# Fitting a minibinder to a Proteus Hpt domain

A binding site that mixes oily and charged side chains poses two chemical problems at once: the binder must cover nonpolar surface closely, and it must avoid burying charges without partners. Such a site lies on the largely helical target here, an Hpt domain-containing protein from Proteus.

Target sequence: RDFKELFINTVPIDVEKLHLEATNKDFHSLAQTAHRLKGVFAMLDLEYLRENCEYLEDDIKNHNELEIKERINQLDKWIRQLL

Starting minibinder, 94 residues: MKVSKKQLKEIDKVAEEVLKEVAKFLGRKYKLIEREIEQKGKWVFVVYLFEDEDGNKVIIEVGQELGDEATVAVAIIDPEGNQFVFALDLPENN

Predicted starting complex, target first:
């Protein structure tokens, strides 16, 4: 029985959180949300998405606001193609 | 690379803390039914299945890349089969 596929359902929720948290400049919450997404993508063997969540974590750590918004938009696009 | 016993102890501790919070929130007592370890590249994942006396299931997944903070995901399945899925932050990070 493969329970890991249940966890894909967290992804759309966390993508919406990324957008809201970036708009609010809530870098602590952004880091938490990006970290959760990284774990889900790692569990599901979605290496490209996992790697880009790691880059997003770096952008957040450095408070690179423009890069954060751009990466969230790119992740959102790729995730919509996946789902 | 082989999974260290120290890393597994840390992962088990995270899962125990998360289960405590879930049990407190839902007012239930859970028993461990199954524990499965999987290594995927640099990541270690442990999936736990817990069940209460009424047939409610809690699935906890803890993932960790060595040297990084763990990630946690929780699914709850009621006796009727309804599924509720959460991705949680670690308590000590808040």

The starting binder lays a β-sheet across the target's Phe7 and Met43, with salt bridges to the target's Arg36, Lys38 and Asp45 around the edge. Each candidate makes a few swaps in the current lead, the best binder so far, and is compared with it. All structures and effects on binding are computed estimates, untested by experiment.

## F45M and D89N

The F45M/D89N variant is predicted to engage the target far less strongly than the starting design. The binder's Phe45, on strand 2, rests against the target's Ala42 and Met43, while loop residue Asp89 pairs with the target's Arg36. Methionine replaces a rigid ring with a flexible chain, and asparagine removes a charge. No reliable pose emerges, and either swap could be responsible.

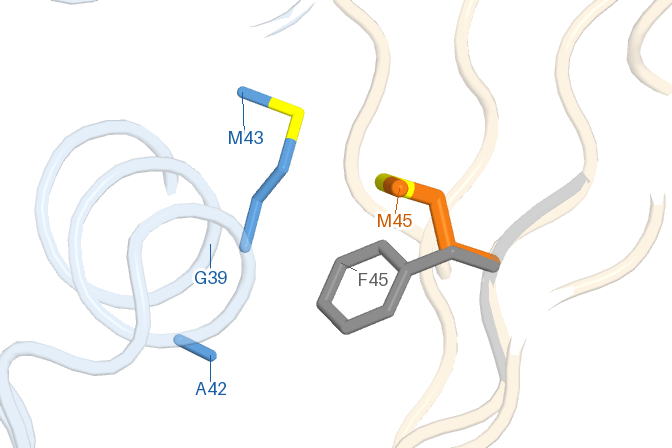
F45M, overlaid on the earlier pose by target Gly39, Ala42 and Met43, with the old side chain gray, the new one orange and target residues blue. Throughout, dashed lines are the polar contacts of just the one model drawn; the discussion ignores those that don't recur across predictions.

## F45M and A87Q

With F45M and A87Q, predicted binding deteriorates sharply. The binder keeps Asp89 this time, but its Ala87, on strand 5 against the target's Arg36, becomes longer and polar. The complex again cannot be placed with confidence, casting suspicion on the shared F45M.

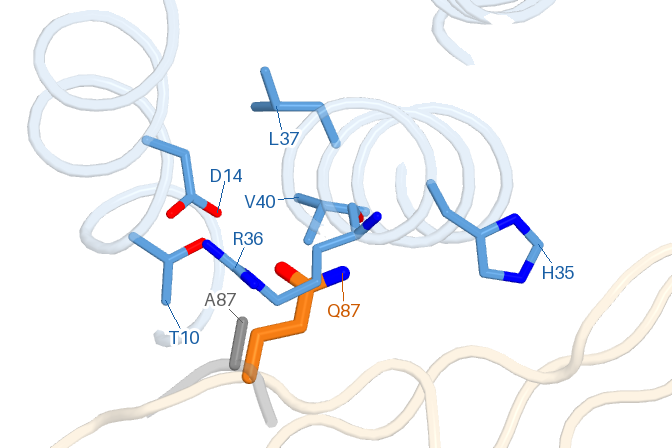
A87Q, overlaid on the earlier pose near target Thr10, Asp14 and Arg36.

## F45T, D68Q and I77M

F45T, D68Q and I77M together make a strongly affinity-reducing change in the model. Threonine offers much less nonpolar surface than the ring. Glutamine cannot keep the salt bridge from binder Asp68 to target Lys38, and methionine replaces an isoleucine lying on target Phe3 and Leu6. Without a dependable pose, these effects cannot be separated.

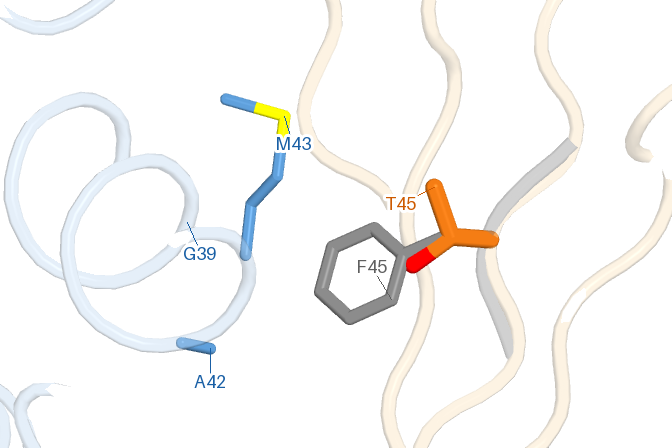
F45T, overlaid on the earlier pose beside target Gly39, Ala42 and Met43.

## W43F, E61N and D89L

After W43F, E61N and D89L, the binder is expected to hold the target about as tightly as the current lead does. Its Trp43 spans the target's Lys38, Gly39 and Ala42, whereas phenylalanine reaches only Ala42. Binder Asn61 still touches target Phe7 and Met43, and Leu89 trades the Arg36 salt bridge for packing along the target's Gln32, His35 and Arg36. A new bridge from binder Glu65 to target Lys38 may offset the losses. The starting design stays.

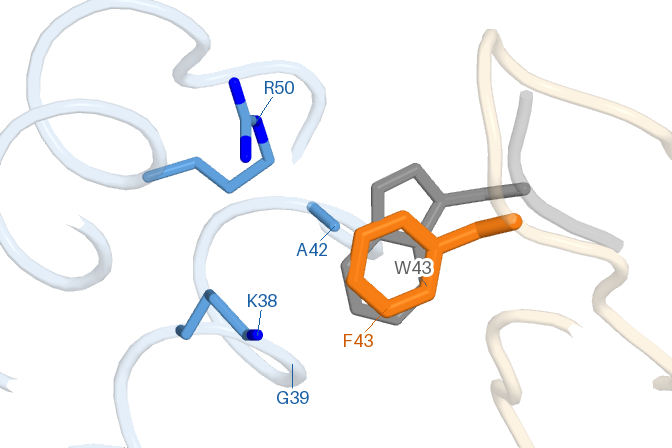
W43F near target Lys38, Gly39 and Ala42.

## F45Y, A70R and A87F

F45Y, A70R and A87F appear, in the model, to impair binding severely. Tyrosine keeps the ring but adds a hydroxyl at a nonpolar contact. The other swaps put bulky side chains where binder alanines graze target His35 and touch target Arg36. Crowding is plausible, but there is no trustworthy pose to confirm it.

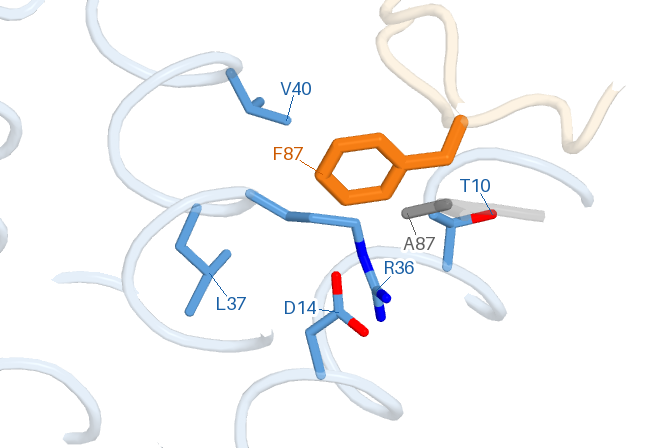
A87F near target Thr10, Arg36 and Val40.

## F45L, V74Q and A87D

The F45L/V74Q/A87D variant is computed to engage the target far more weakly than the lead. Leucine preserves the oiliness of binder Phe45 without its flat shape. Binder Val74 hardly reaches target Phe7, so glutamine may mainly unsettle strand 4. Aspartate could in principle pair with target Arg36, but the binding mode remains unresolved.

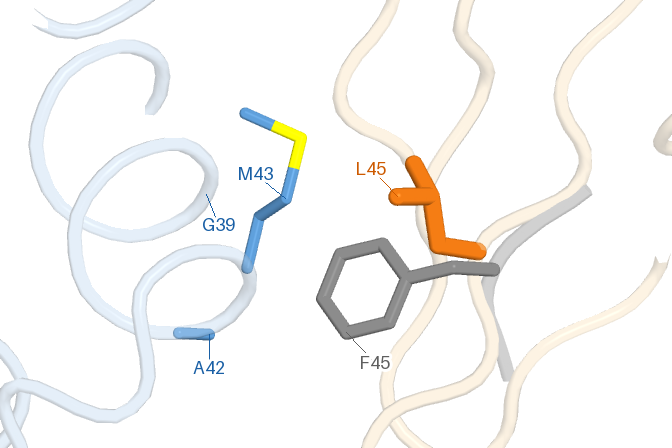
F45L, overlaid on the earlier pose by target Gly39, Ala42 and Met43.

## E61S, I77E and V85S

With E61S, I77E and V85S, predicted binding improves. Binder Ser61, on strand 3, keeps the contacts with target Phe7 and Met43 without pressing a carboxylate against them. Glu77 gives up isoleucine's packing for a salt bridge to the target's Arg1. Ser85 only brushes the helix where valine met target Thr10, and binder Ala75 now reaches target Leu6. Better placement of charge is a reasonable inference, though no swap is isolated. All three carry forward.

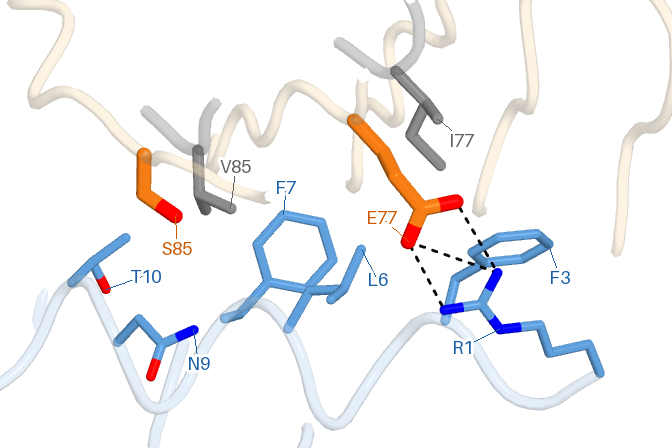
V85S and I77E near target Arg1, Phe3, Leu6 and Thr10.

## E34K and Q83S

E34K with Q83S is modelled as a strongly affinity-enhancing change. Binder position 34, on strand 1, has no lasting target contact with either charge, and Ser83 lies against target Leu6 as glutamine did. Binder Asp68 gains a hydrogen bond to target His35. The shorter serine may let the sheet settle, but the contacts hardly explain so large a gain. This becomes the current lead.

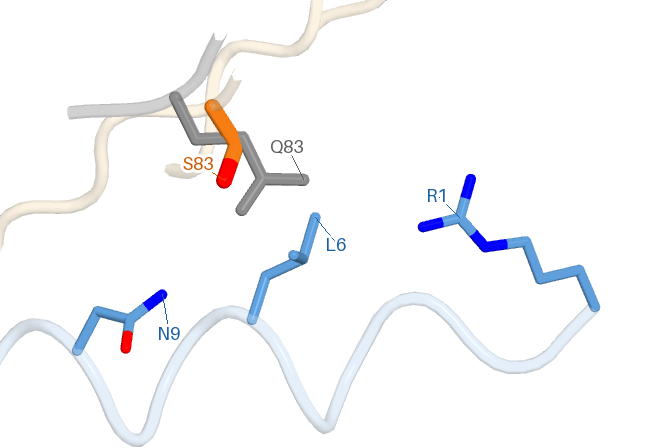
Q83S near target Arg1, Leu6 and Asn9.

## F25L and A73L

After F25L and A73L, the binder is predicted to hold the target more loosely than the lead does. Its helix position 25 stays off the interface. On strand 4, Ala73 touches target Phe7, and leucine extends to Val40 and Met43 as well. Yet binder Ser61 loses target Met43, Asp68 loses its salt bridge, and Glu69 loses its backbone hydrogen bond to target His35. The added bulk may prop the surfaces apart.

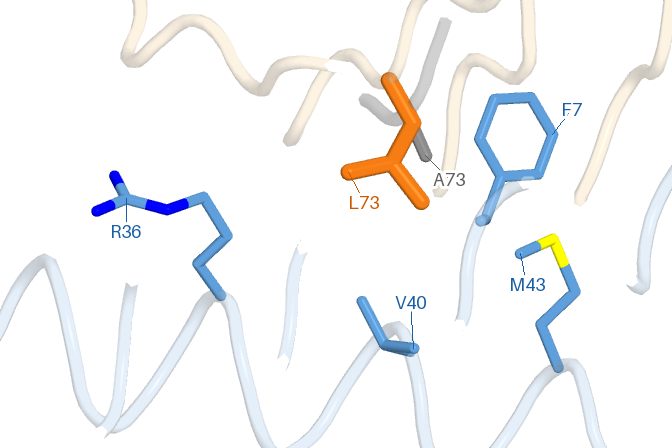
A73L among target Phe7, Val40 and Met43.

## F45L, D68R and A73Y

Computationally, F45L, D68R and A73Y appear to impair binding greatly, leaving no credible pose. Besides removing the binder's Phe45 ring, they put a positive charge where aspartate paired with target Lys38 and a large ring where alanine met target Phe7. Any of these might be enough.

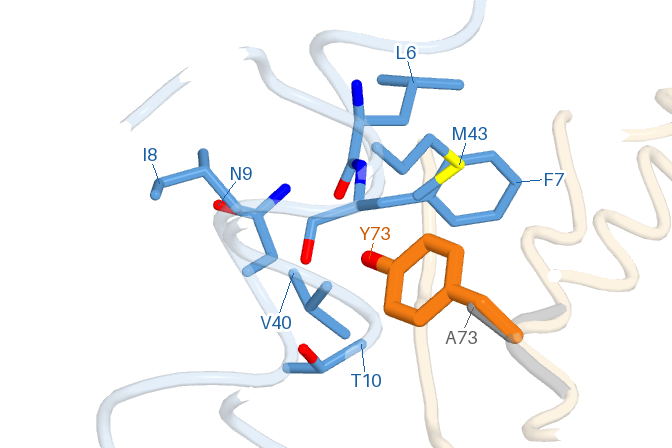
A73Y, overlaid on the earlier pose near target Phe7, Val40 and Met43.

## K40P, V47A and E69M

The K40P/V47A/E69M variant is expected to engage the target much less strongly than the lead. Binder Lys40 forms a salt bridge with target Asp45 and a hydrogen bond to the backbone of target Met43. Proline does neither and may distort strand 1. Alanine loses binder Val47's contact with target Lys4. Met69 keeps its backbone bond and adds packing on target His35, evidently without compensating.

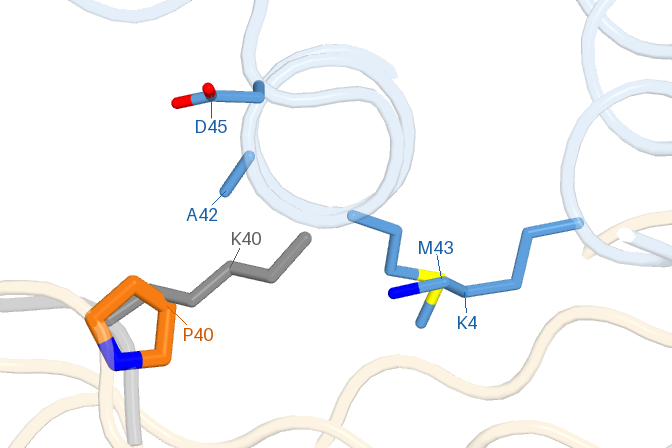
K40P near target Lys4, Met43 and Asp45.

## E69D and E77Q

With E69D and E77Q, modelled binding deteriorates. The shorter binder Asp69 loses the backbone hydrogen bond to target His35. Neutral Gln77 loses the salt bridge to target Arg1 and only skims the target's Phe3 and Leu6. Both losses could matter, so even these conservative swaps are left behind.

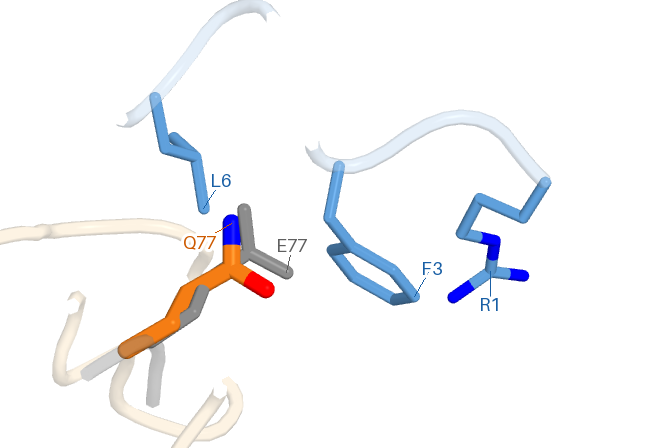
E77Q near target Arg1, Phe3 and Leu6.

## E38W and F45W

E38W with F45W is predicted to be a severely affinity-reducing change. The first removes the carboxylate that pairs binder Glu38 with target Lys4. The second enlarges the ring facing target Ala42 and Met43. No convincing pose results, so aromatic character at binder position 45 does not by itself secure the complex.

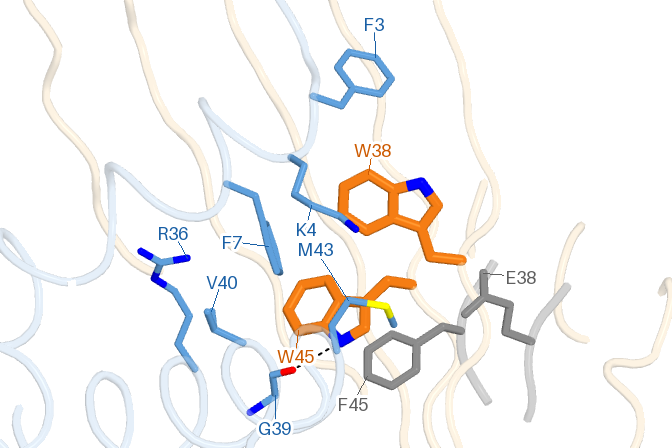
F45W and E38W near target Lys4, Phe7, Gly39 and Met43.

## E38Q, F45I and A73F

After E38Q, F45I and A73F, the computed grip on the target is far looser than the lead's. Binder Gln38 has a hydrogen bond to target Lys4 in place of the salt bridge, and Ile45 still meets target Ala42 and Met43. Phe73 spreads over the target's Phe7, Gly39, Val40 and Met43, while binder Ser61, Asp68 and Ser83 lose contacts. As with leucine, bulk at 73 may displace other parts of the interface.

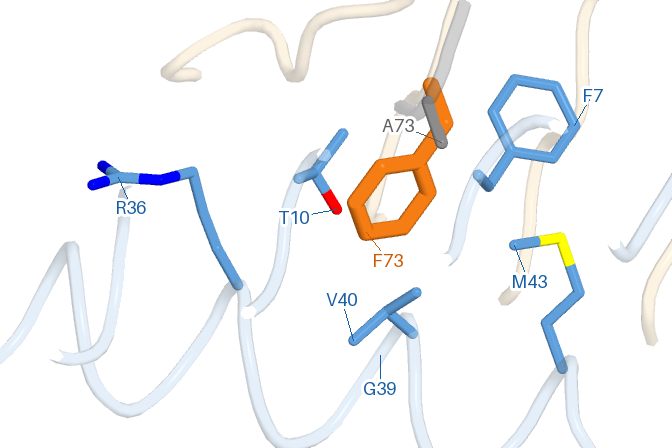
A73F among target Phe7, Gly39, Val40 and Met43.

## I59L and D68E

I59L and D68E appear to impair predicted binding markedly. Binder Leu59, on strand 3, touches the target's Phe3 and Phe7 just as isoleucine does. Glu68 keeps its charge but loses both the His35 hydrogen bond and the Lys38 salt bridge with the target. An extra methylene probably misplaces the carboxylate, although the altered branching at 59 may contribute.

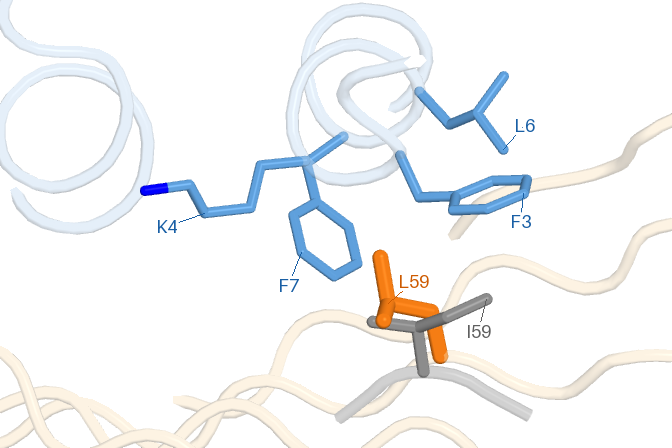
I59L beside target Phe3 and Phe7.

## L19F and L66E

The L19F/L66E variant is predicted to engage the target more strongly than the lead. Neither binder position, 19 in the helix or 66 in a loop, contacts the target consistently before or after. Binder Lys40 gains packing against target Met43, but the contacts leave the benefit largely unexplained; it may arise within the binder's fold. Both swaps are kept.

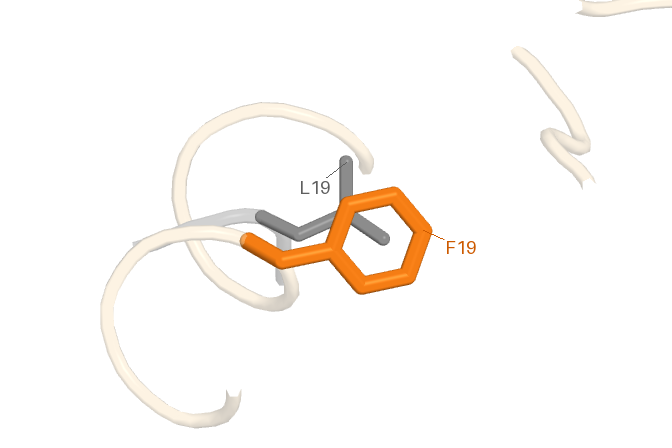
L19F, with no target residue close enough to be drawn.

## E10K, A73L and E92D

With E10K, A73L and E92D, computed binding deteriorates steeply. Binder positions 10 and 92 make no persistent target contact. Leu73 again reaches target Val40 and Met43, while on strand 5 Ser85 loses target Asn9 and Ala87 loses target Thr10. This fits the propping suspected earlier, though the remote swaps could share the cost.

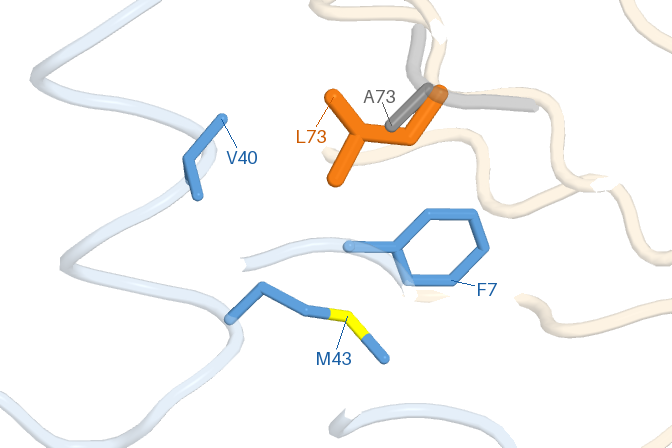
A73L against target Phe7, Val40 and Met43.

## V74I, S83N and S85L

V74I, S83N and S85L amount to a heavily affinity-reducing change in the model. Binder Ile74 remains marginal, and Asn83 still touches target Leu6. In the lead, Ser85 hydrogen-bonds to the backbone of that Leu6; leucine cannot, and keeps only the packing on target Asn9. Binder Ala87 also loses target Thr10 and Arg36, suggesting that larger side chains lift strand 5.

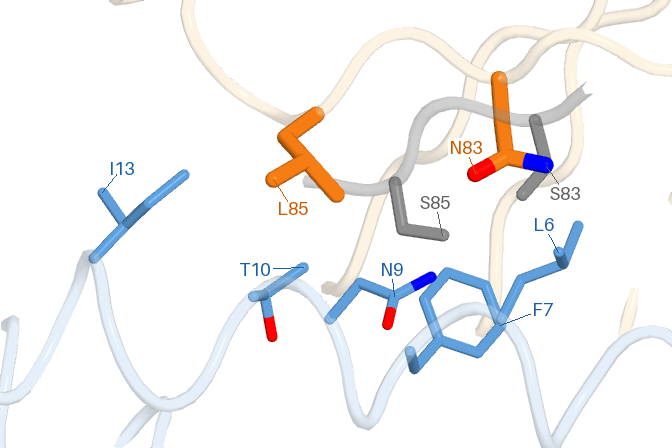
S85L and S83N along target Leu6, Asn9 and Thr10.

## The resulting design

The best design carries L19F, E34K, E61S, L66E, I77E, Q83S and V85S. It is predicted to bind far better than the start, with a confidently modelled interface.

Final sequence: MKVSKKQLKEIDKVAEEVFKEVAKFLGRKYKLIKREIEQKGKWVFVVYLFEDEDGNKVIISVGQEEGDEATVAVAIEDPEGNSFSFALDLPENN

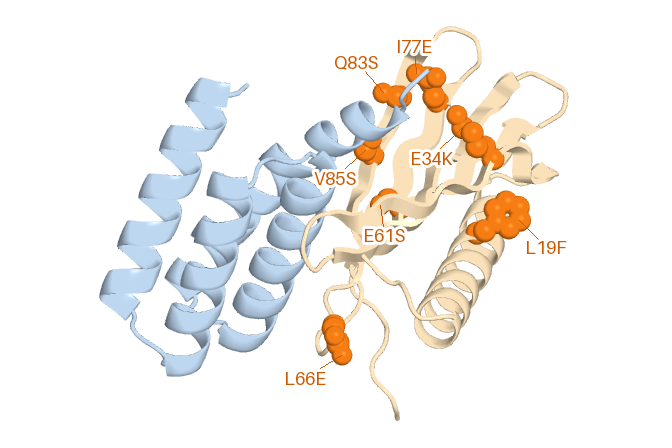
The final complex, with the target pale blue, the binder pale orange and side chains that differ from the start as orange spheres.

## What this target wants

The predictions favor a close-fitting sheet over the target's nonpolar patch, with binder Phe45 on Ala42 and Met43, and binder Ile59 on Phe3 and Phe7. Every candidate replacing Phe45 fares far worse, although none changes it alone. Binder position 43 seems more forgiving, accepting phenylalanine for tryptophan in one combination. Small side chains are favored at binder positions 61, 73, 83, 85 and 87: serine at 61, 83 and 85, and alanine at the other two.

Around the rim, the models favor complementary charges of suitable reach: binder Glu38 to target Lys4, Lys40 to Asp45, Asp68 to Lys38 and His35, and Glu77 to Arg1. The bridge from binder Asp89 to target Arg36 looks more negotiable. Since all swaps come in groups, these preferences are inferences. They argue against replacing Phe45, neutralizing or resizing the favored charges, and enlarging position 73 or strand 5 residues, where added bulk repeatedly accompanies weaker predicted binding.